# Reading a nanobody interface on a helix-turn-helix protein

The target is a helix-turn-helix (HTH) domain-containing protein from Alteromonadaceae, possibly one domain of a longer chain.

Target sequence: MKKVISTSVVKSAGDRVIRCFLLETLIPRYPKYKTVAQLQEELITHGFECSKKTIYRDMDLLSCFKPIVCAEETHPRGYSMYTD

The site runs from a helix bearing Lys53, Tyr56, Arg57 and Asp60, through a loop around Pro67, to strands and loops carrying Glu72, Arg77 and Tyr82. The binder is a nanobody, numbered sequentially rather than by an antibody scheme.

Starting sequence: QVQLVESGGGLVRPGGSLRLSCAASGSISIFNSVGWYRQAPGKQRELVARILGLGYLLYADSVKGRFTISRDNAKNAVYLQMNSLKPEDTAVYYCNARRFAEGLLDYWGQGTQVTVSS

Computed backbone of the complex, before any changes:
């Protein structure tokens, strides 16, 4: 038997908006890079405990209107905002 | 699973032009970024051009002013207009589609050969 609790979905959406704004500010300007692990650690210090998968989903959304680039040759890969 | 197929490669003289096309089997609009890479024999694959969010364009320095990347979501295609071709542009050219999901996801075409030679 599975339960679905709708109130957590509404609260979660609000938290995601705030987290995405914060994430946008934490991603460094090109040519500086941060890994998802570094971004995760910083989000935790701002009160957002989330998985690396969640950060990738947030970056998926952000990349629709922000120019996120990936360092092609680093492992783990770093990310940066490509703004002129 | 998205499949990418490049076309338009061939043999051309220095100073000539080619237009590469990349057709996708699935909707390309779901990808946050699309690009072209190239690999010459004995060299590492390198970025040529990439379209980023809100249409920001990233070009390798070696192709700036000569190459133009574009996409047409309605035709489900990505293009690379290559002008003023030089022998050093000789390579296999690969189309790439990229998105974030639960990690970085890259989809690659099989490549199309471009040869610039007298």
């Amino acid at each position: 038997m599975k339960k679905v609790i709708s109130t957590s979905v509404v609260k979660s959406a609000g938290d995601r908006v705030i987290r995405c704004f914060l994430l946008e500010t934490l991603i460094p300007r090109y040519p500086k890079y941060k890994t998802v692990a570094q971004l995760q650690e910083e989000l935790i210090t701002h009160g957002f405990e989330c998985s690396k998968k969640t950060i990738y989903r947030d970056m998926d959304l952000l990349s629709c209107f922000k120019p996120i680039v990936c360092a092609e040759e680093t492992h783990p890969r770093g990310y940066s905002m490509y703004t002129d | 699973q998205v499949q990418l197929v490049e076309s338009g490669g061939g043999l051309v003289r220095p100073g000539g032009s080619l237009r590469l096309s990349c057709a996708a089997s699935g909707s390309i609009s779901i990808f946050n970024s699309v690009g072209w890479y190239r690999q010459a024999p004995g060299k590492q694959r390198e970025l040529v051009a990439r379209i980023l969010g809100l249409g920001y364009l990233l070009y390798a320095d070696s192709v700036k002013g000569r190459f133009t990347i574009s996409r047409d979501n309605a035709k489900n295609a990505v293009y690379l207009q290559m002008n003023s071709l030089k022998p050093e542009d000789t390579a296999v050219y690969y189309c790439n589609a990229r998105r974030f999901a639960e990690g970085l996801l890259d989809y690659w075409g099989q490549g199309t050969q471009v040869t610039v030679s007298s």

All structures and outcomes here are computed, and none is measured. Each candidate is built from and compared with the reference, the best design so far. Substitutions always refer to the nanobody.

## 1. What do L57I and F100M do?

Leu57 in CDR2 only grazes target Tyr82. Phe100 in CDR3 nestles among target Tyr56, Met59, Asp60, Ser63, Ile68 and Tyr79.

Prediction: The candidate comes out behind, with no reliable pose. Flexible methionine may fill that pocket less well than a ring, though the two substitutions cannot be separated.

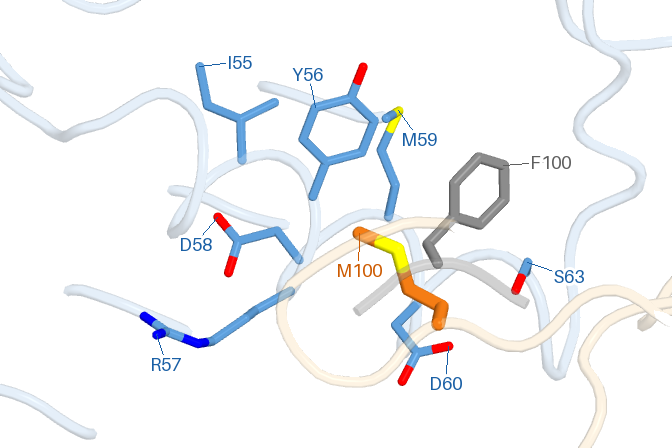
F100M overlaid on the reference pose near target Tyr56, Met59 and Asp60, with the old side chain gray, the new one orange and target residues blue. Here and below, any dashes link polar atoms that lie close in one sampled model; the text goes by what most predictions agree on, which may be fewer bonds.

## 2. How do L58F, F100D and L104I fare?

Leu58 rests on target Tyr82, Phe100 fills its pocket, and Leu104 lies against target Arg77.

Prediction: This trio falls behind, and its placement is uncertain. Aspartate would put a negative charge in a largely hydrophobic pocket beside target Asp60, a plausible cause.

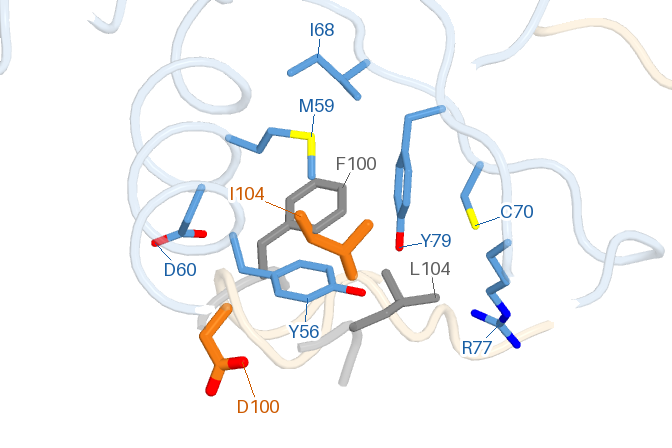
F100D and L104I near target Tyr56, Asp60, Arg77 and Tyr79.

## 3. What happens with G53R?

Gly53 in CDR2 has no side chain and just brushes target Ser63, Lys66 and Pro67.

Prediction: Arginine comes out ahead, and G53R enters the reference. It packs against target Cys64, as binder Asn32 now does, while several neighboring contacts rearrange. The long side chain probably reaches surface that glycine leaves uncovered.

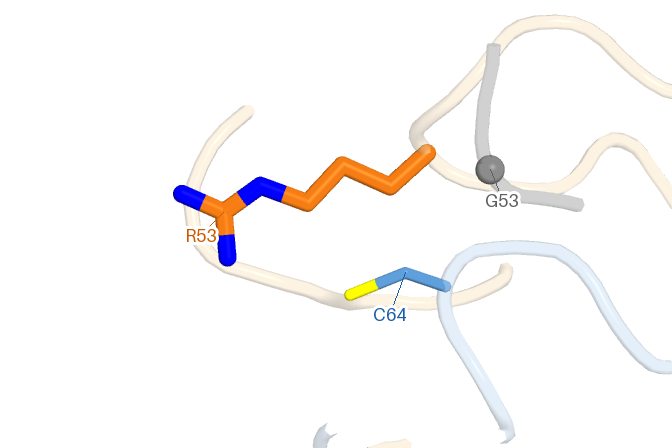
G53R beside target Cys64, with the two binders superimposed.

## 4. What about L54I with L58M?

Leu54 touches target Cys64 and Phe65, making a backbone hydrogen bond to the former. Leu58 sits on target Tyr82.

Prediction: The pair moves ahead, and both are kept. The pose shifts: Ile54 spans target Cys64 through Pro67, and Met58 adds target Val69. Binder Arg50 gains a salt bridge to target Glu72, while binder Asn32 trades its bonds with target Asp60 and Ser63 for one to the Ile68 backbone. Broader hydrophobic coverage may explain the gain.

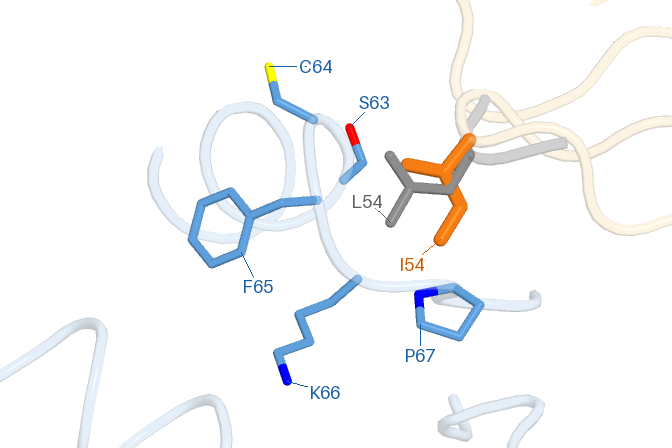
L54I along target Ser63 to Pro67, with the two binders superimposed.

## 5. Where do R50F, E102Y and L104G lead?

Arg50 bonds to target Glu72 and the Cys70 backbone. Glu102 pairs with target Lys53 and Arg57, and Leu104 touches target Arg77.

Prediction: The candidate lands far behind, without a dependable pose. Removing charge pairs on both sides of the site may be too much at once.

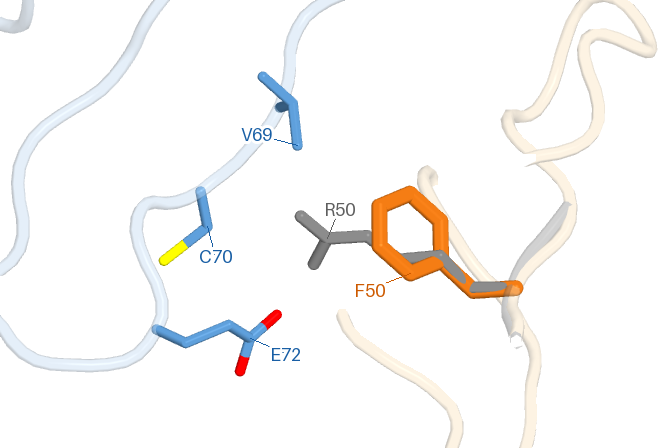
R50F overlaid on the reference pose near target Val69, Cys70 and Glu72.

## 6. What follows from I30P and F100L?

Ile30 in CDR1 skims target Asp60, while Phe100 occupies the pocket.

Prediction: Together they trail far behind. Leu100 keeps target Met59, Asp60 and Tyr79 but misses Tyr56, Ser63 and Ile68, and binder Asp106 loses its salt bridge to target Arg77. An underfilled pocket is a likely cause, although proline could also distort CDR1.

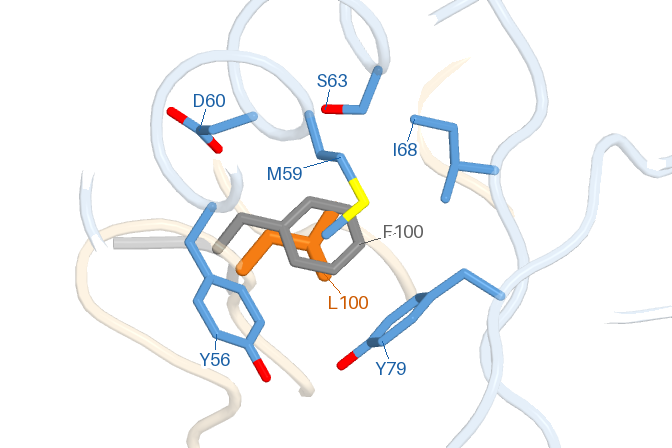
F100L among target Tyr56, Met59, Asp60, Ser63, Ile68 and Tyr79.

## 7. What does R53G change?

In the current pose, Arg53 forms a salt bridge with target Asp60, hydrogen-bonds to its backbone and to Ser63, and packs on Ser63 and Cys64.

Prediction: Glycine comes out far behind. It makes only glancing contact, and binder Ile54 loses target Cys64 and Lys66. Binder Asn32 returns to target Asp60 and Ser63, but apparently cannot replace arginine's charge and reach.

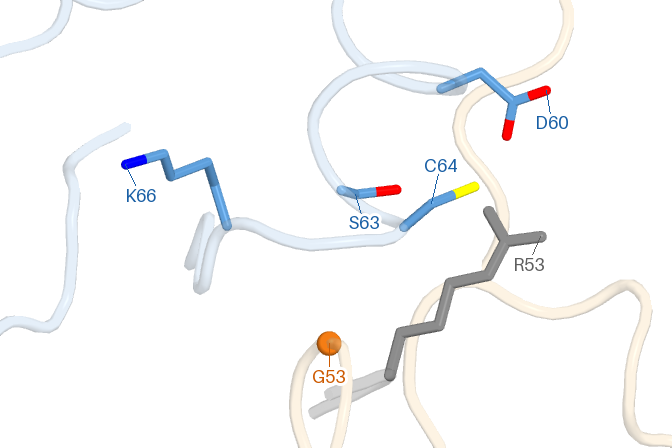
R53G near target Asp60, Ser63, Cys64 and Lys66.

## 8. How does N32S compare?

Asn32 in CDR1 hydrogen-bonds to the backbone of target Ile68.

Prediction: The reference stays ahead. Ser32 merely grazes target Ser63, and is probably too short to make asparagine's bond.

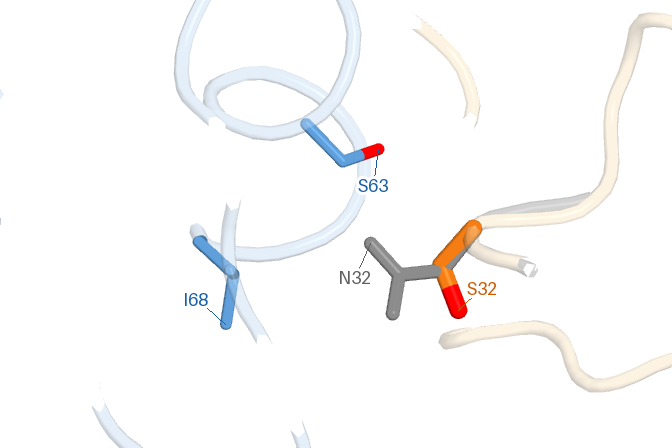
N32S near target Ser63 and Ile68.

## 9. What comes of Y56F and F100W?

The binder's own Tyr56, in CDR2, lies on target Pro67 and Tyr82. Phe100 sits in the pocket.

Prediction: The candidate finishes far behind. Phe56 keeps both contacts, and Trp100 trades target Ser63 for Cys70. Binder Asn32 loses target Ile68, and binder Glu102 loses target Lys53, suggesting that the larger ring displaces its neighbors. The missing hydroxyl could also matter.

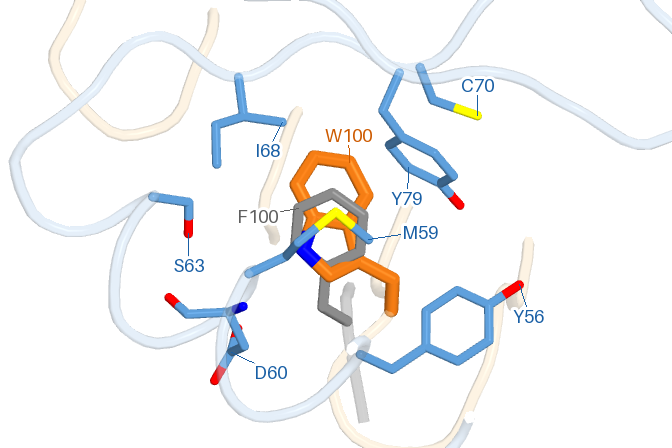
F100W among target Tyr56, Met59, Asp60, Ile68, Cys70 and Tyr79.

## 10. What is the effect of I54S?

Ile54 covers target Cys64, Phe65, Lys66 and Pro67.

Prediction: Serine comes out behind. It gains a backbone hydrogen bond with target Ser63 but packs only on Phe65 and Lys66. This loop seems to prefer hydrophobic bulk.

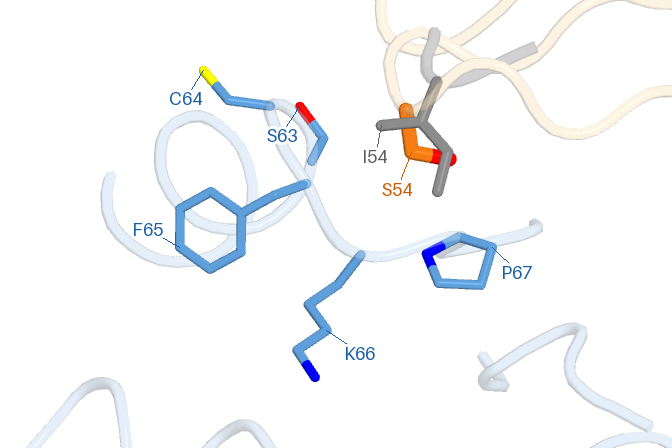
I54S along target Ser63 to Pro67.

## 11. How do R50A, R53F and M58F perform?

Arg50 and Arg53 pair with target Glu72 and Asp60, respectively. Met58 touches target Val69 and Tyr82.

Prediction: These three leave the candidate far behind. In a shifted pose, Ala50 has no lasting contact, Phe53 retains only target Cys64, and Phe58 trades target Val69 for Pro67. Binder Tyr37 also lets go of target Glu72. Losing both arginine salt bridges is the likeliest explanation.

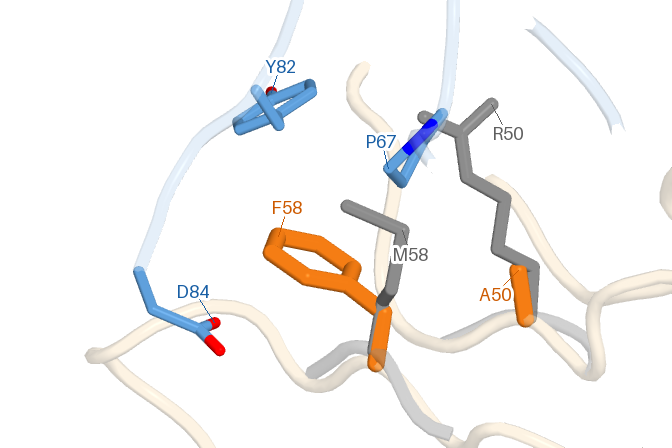
M58F and R50A with target Pro67, Tyr82 and Asp84, the two binders superimposed.

## 12. What about N32R, R98S and L104Q?

Asn32 bonds to the target Ile68 backbone. Arg98 pairs with target Glu72, despite the like charge of target Arg77 nearby, and Leu104 rests on Arg77.

Prediction: The result is far behind, and no pose is trustworthy. Crowding at position 32 or the loss of Arg98's salt bridge could be responsible.

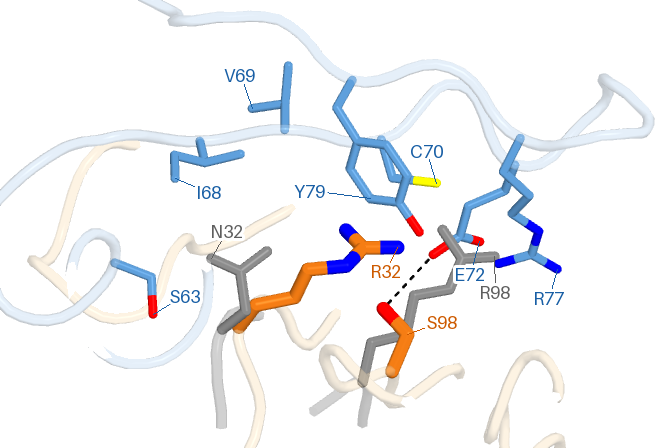
N32R and R98S near target Ser63, Ile68, Glu72 and Arg77.

## 13. What do A101W, E102S and D106S bring?

Ala101 makes a backbone hydrogen bond with target Arg57. Glu102 pairs with target Lys53 and Arg57, and Asp106 with target Arg77.

Prediction: The candidate drops far behind. Trp101 packs extensively into the pocket that binder Phe100 fills in the reference. Ser102 touches only target Tyr56, Ser106 has no steady partner, and binder Arg53 loses target Asp60. The new packing apparently cannot repay the lost salt bridges.

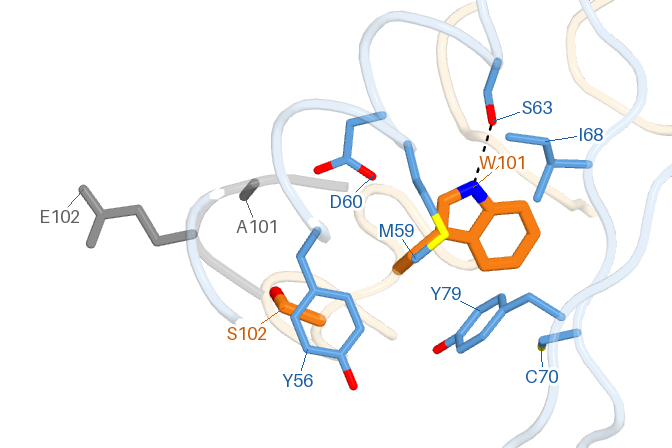
A101W and E102S near target Tyr56, Met59, Asp60 and Tyr79, with the two binders superimposed.

## 14. Where do F100V and E102Y land?

Phe100 fills the pocket, and Glu102 faces target Lys53 and Arg57.

Prediction: They come out far behind, with no convincing pose. Valine is probably too small for the pocket, and tyrosine gives up the neighboring charge pairs.

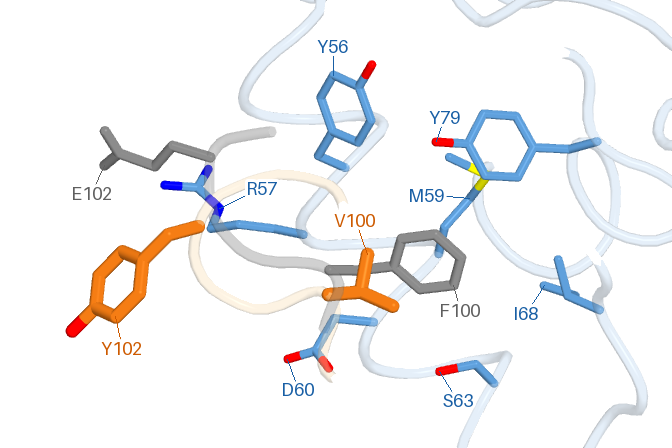
F100V and E102Y near target Tyr56, Arg57, Met59 and Asp60.

## 15. What happens with R50K, E102N and G103Y?

Arg50 holds target Glu72 and the Cys70 backbone, Glu102 pairs with target Lys53 and Arg57, and Gly103 scarcely meets target Tyr56.

Prediction: This candidate comes out ahead and becomes the reference. Lys50 preserves both of arginine's interactions. Asn102 still packs on target Lys53 and hydrogen-bonds to Arg57, so a negative charge here is not essential. Tyr103 adds packing on target Tyr56, a plausible source of the gain, though no substitution is tested alone.

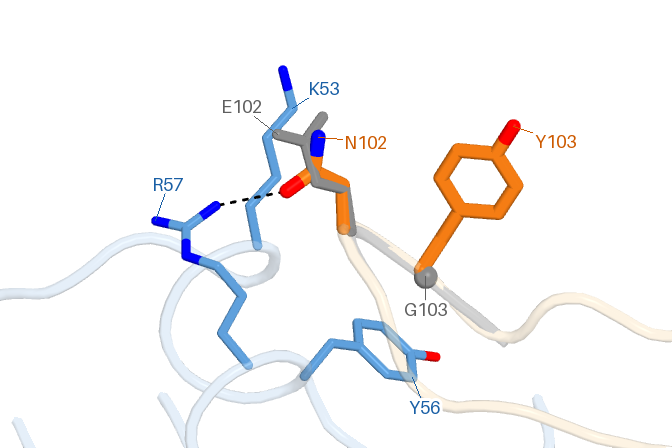
E102N and G103Y near target Lys53, Tyr56 and Arg57.

## 16. How do R53A and F100Y fare?

Arg53 grips target Asp60, Ser63 and Cys64, next to the pocket holding Phe100.

Prediction: The pair falls far behind, and its pose is unresolved. Losing arginine could suffice, as candidate 7 suggests, so tyrosine's own effect remains unclear.

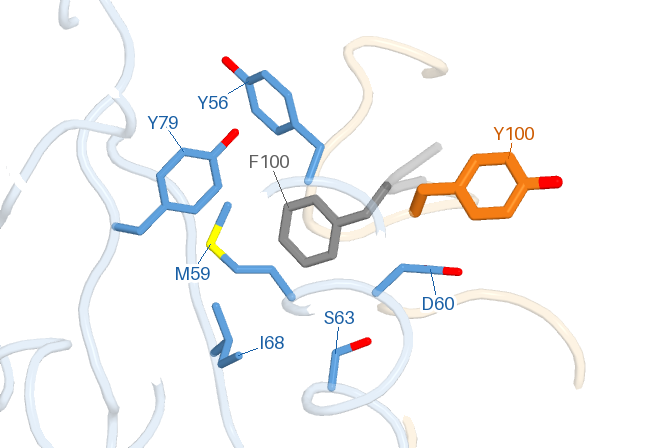
F100Y among target Tyr56, Met59, Asp60, Ser63, Ile68 and Tyr79.

## 17. What follows from I54R, Y103F and D106P?

Ile54 covers target Cys64 through Pro67, Tyr103 rests on target Tyr56, and Asp106 pairs with target Arg77.

Prediction: The reference remains far ahead. Arg54 keeps only target Cys64 and Phe65, Phe103 moves to target Lys53, and Pro106 makes no salt bridge. Binder Tyr37 and Lys50 also lose their bonds to target Glu72. The cost is probably spread across these changes.

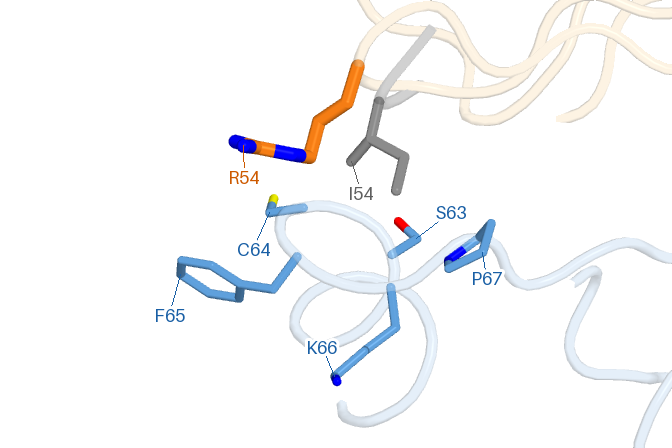
I54R along target Ser63 to Pro67.

## 18. What do F100L, Y103D and L104T do?

Phe100 and Tyr103 both pack on target Tyr56. Leu104 now only brushes that residue and target Cys70, Arg77 and Tyr79.

Prediction: The candidate comes out behind. Thr104 packs on target Cys70 and Arg77 and hydrogen-bonds to Tyr79. However, Leu100 again fills less of the pocket, Asp103 hardly reaches target Tyr56, and binder Lys50 and Asn102 lose hydrogen bonds. Losing two aromatic rings probably outweighs threonine's new contacts.

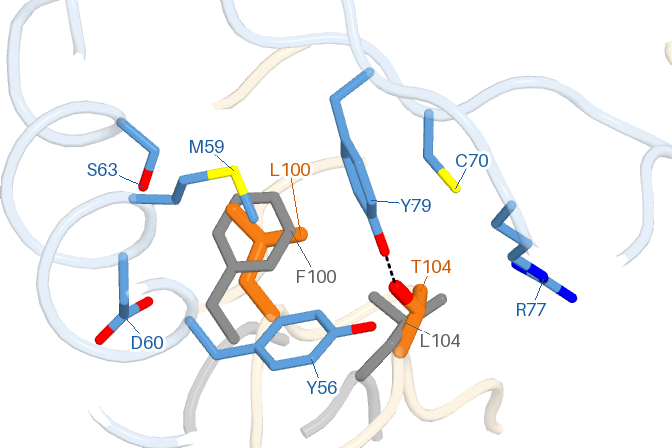
F100L and L104T near target Tyr56, Met59, Cys70, Arg77 and Tyr79.

## What does this target want?

The best design is candidate 15, carrying R50K, G53R, L54I, L58M, E102N and G103Y. It comes out far ahead of the start in the prediction, with a confidently modelled interface.

Final sequence: QVQLVESGGGLVRPGGSLRLSCAASGSISIFNSVGWYRQAPGKQRELVAKILRIGYLMYADSVKGRFTISRDNAKNAVYLQMNSLKPEDTAVYYCNARRFANYLLDYWGQGTQVTVSS

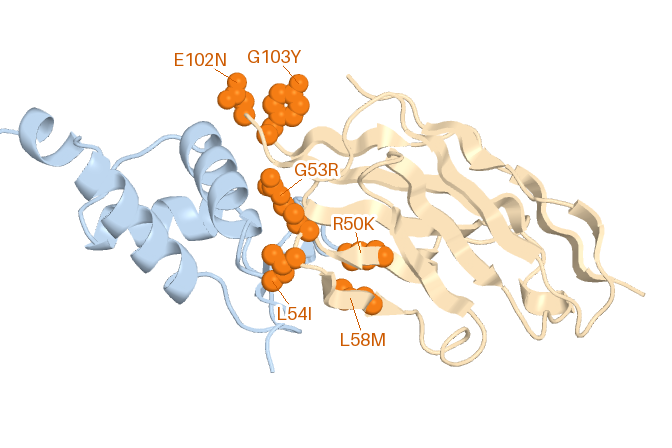
The final complex, with the target pale blue, the binder pale orange and side chains that differ from the start as orange spheres.

The predictions favor phenylalanine at binder position 100, in the pocket lined by target Tyr56, Met59, Ile68 and Tyr79. Every candidate replacing it falls behind, although each also carries other substitutions. Single substitutions give firmer support to arginine at 53 against target Asp60, Ser63 and Cys64, hydrophobic isoleucine at 54 on the adjoining loop, and asparagine at 32 reaching the target Ile68 backbone.

Around this core, the favored design meets target Glu72 with positive side chains at 50 and 98 plus framework Tyr37, and target Arg77 with Asp106. Binder Leu52, Tyr56 and Met58 cover the patch around target Pro67 and Tyr82. A polar residue at 102 faces target Arg57, and an aromatic at 103 rests on target Tyr56.

The predictions argue against shrinking positions 32, 53 or 54, placing a small, charged or oversized side chain at 100, and giving up several salt bridges at once, even for extra packing.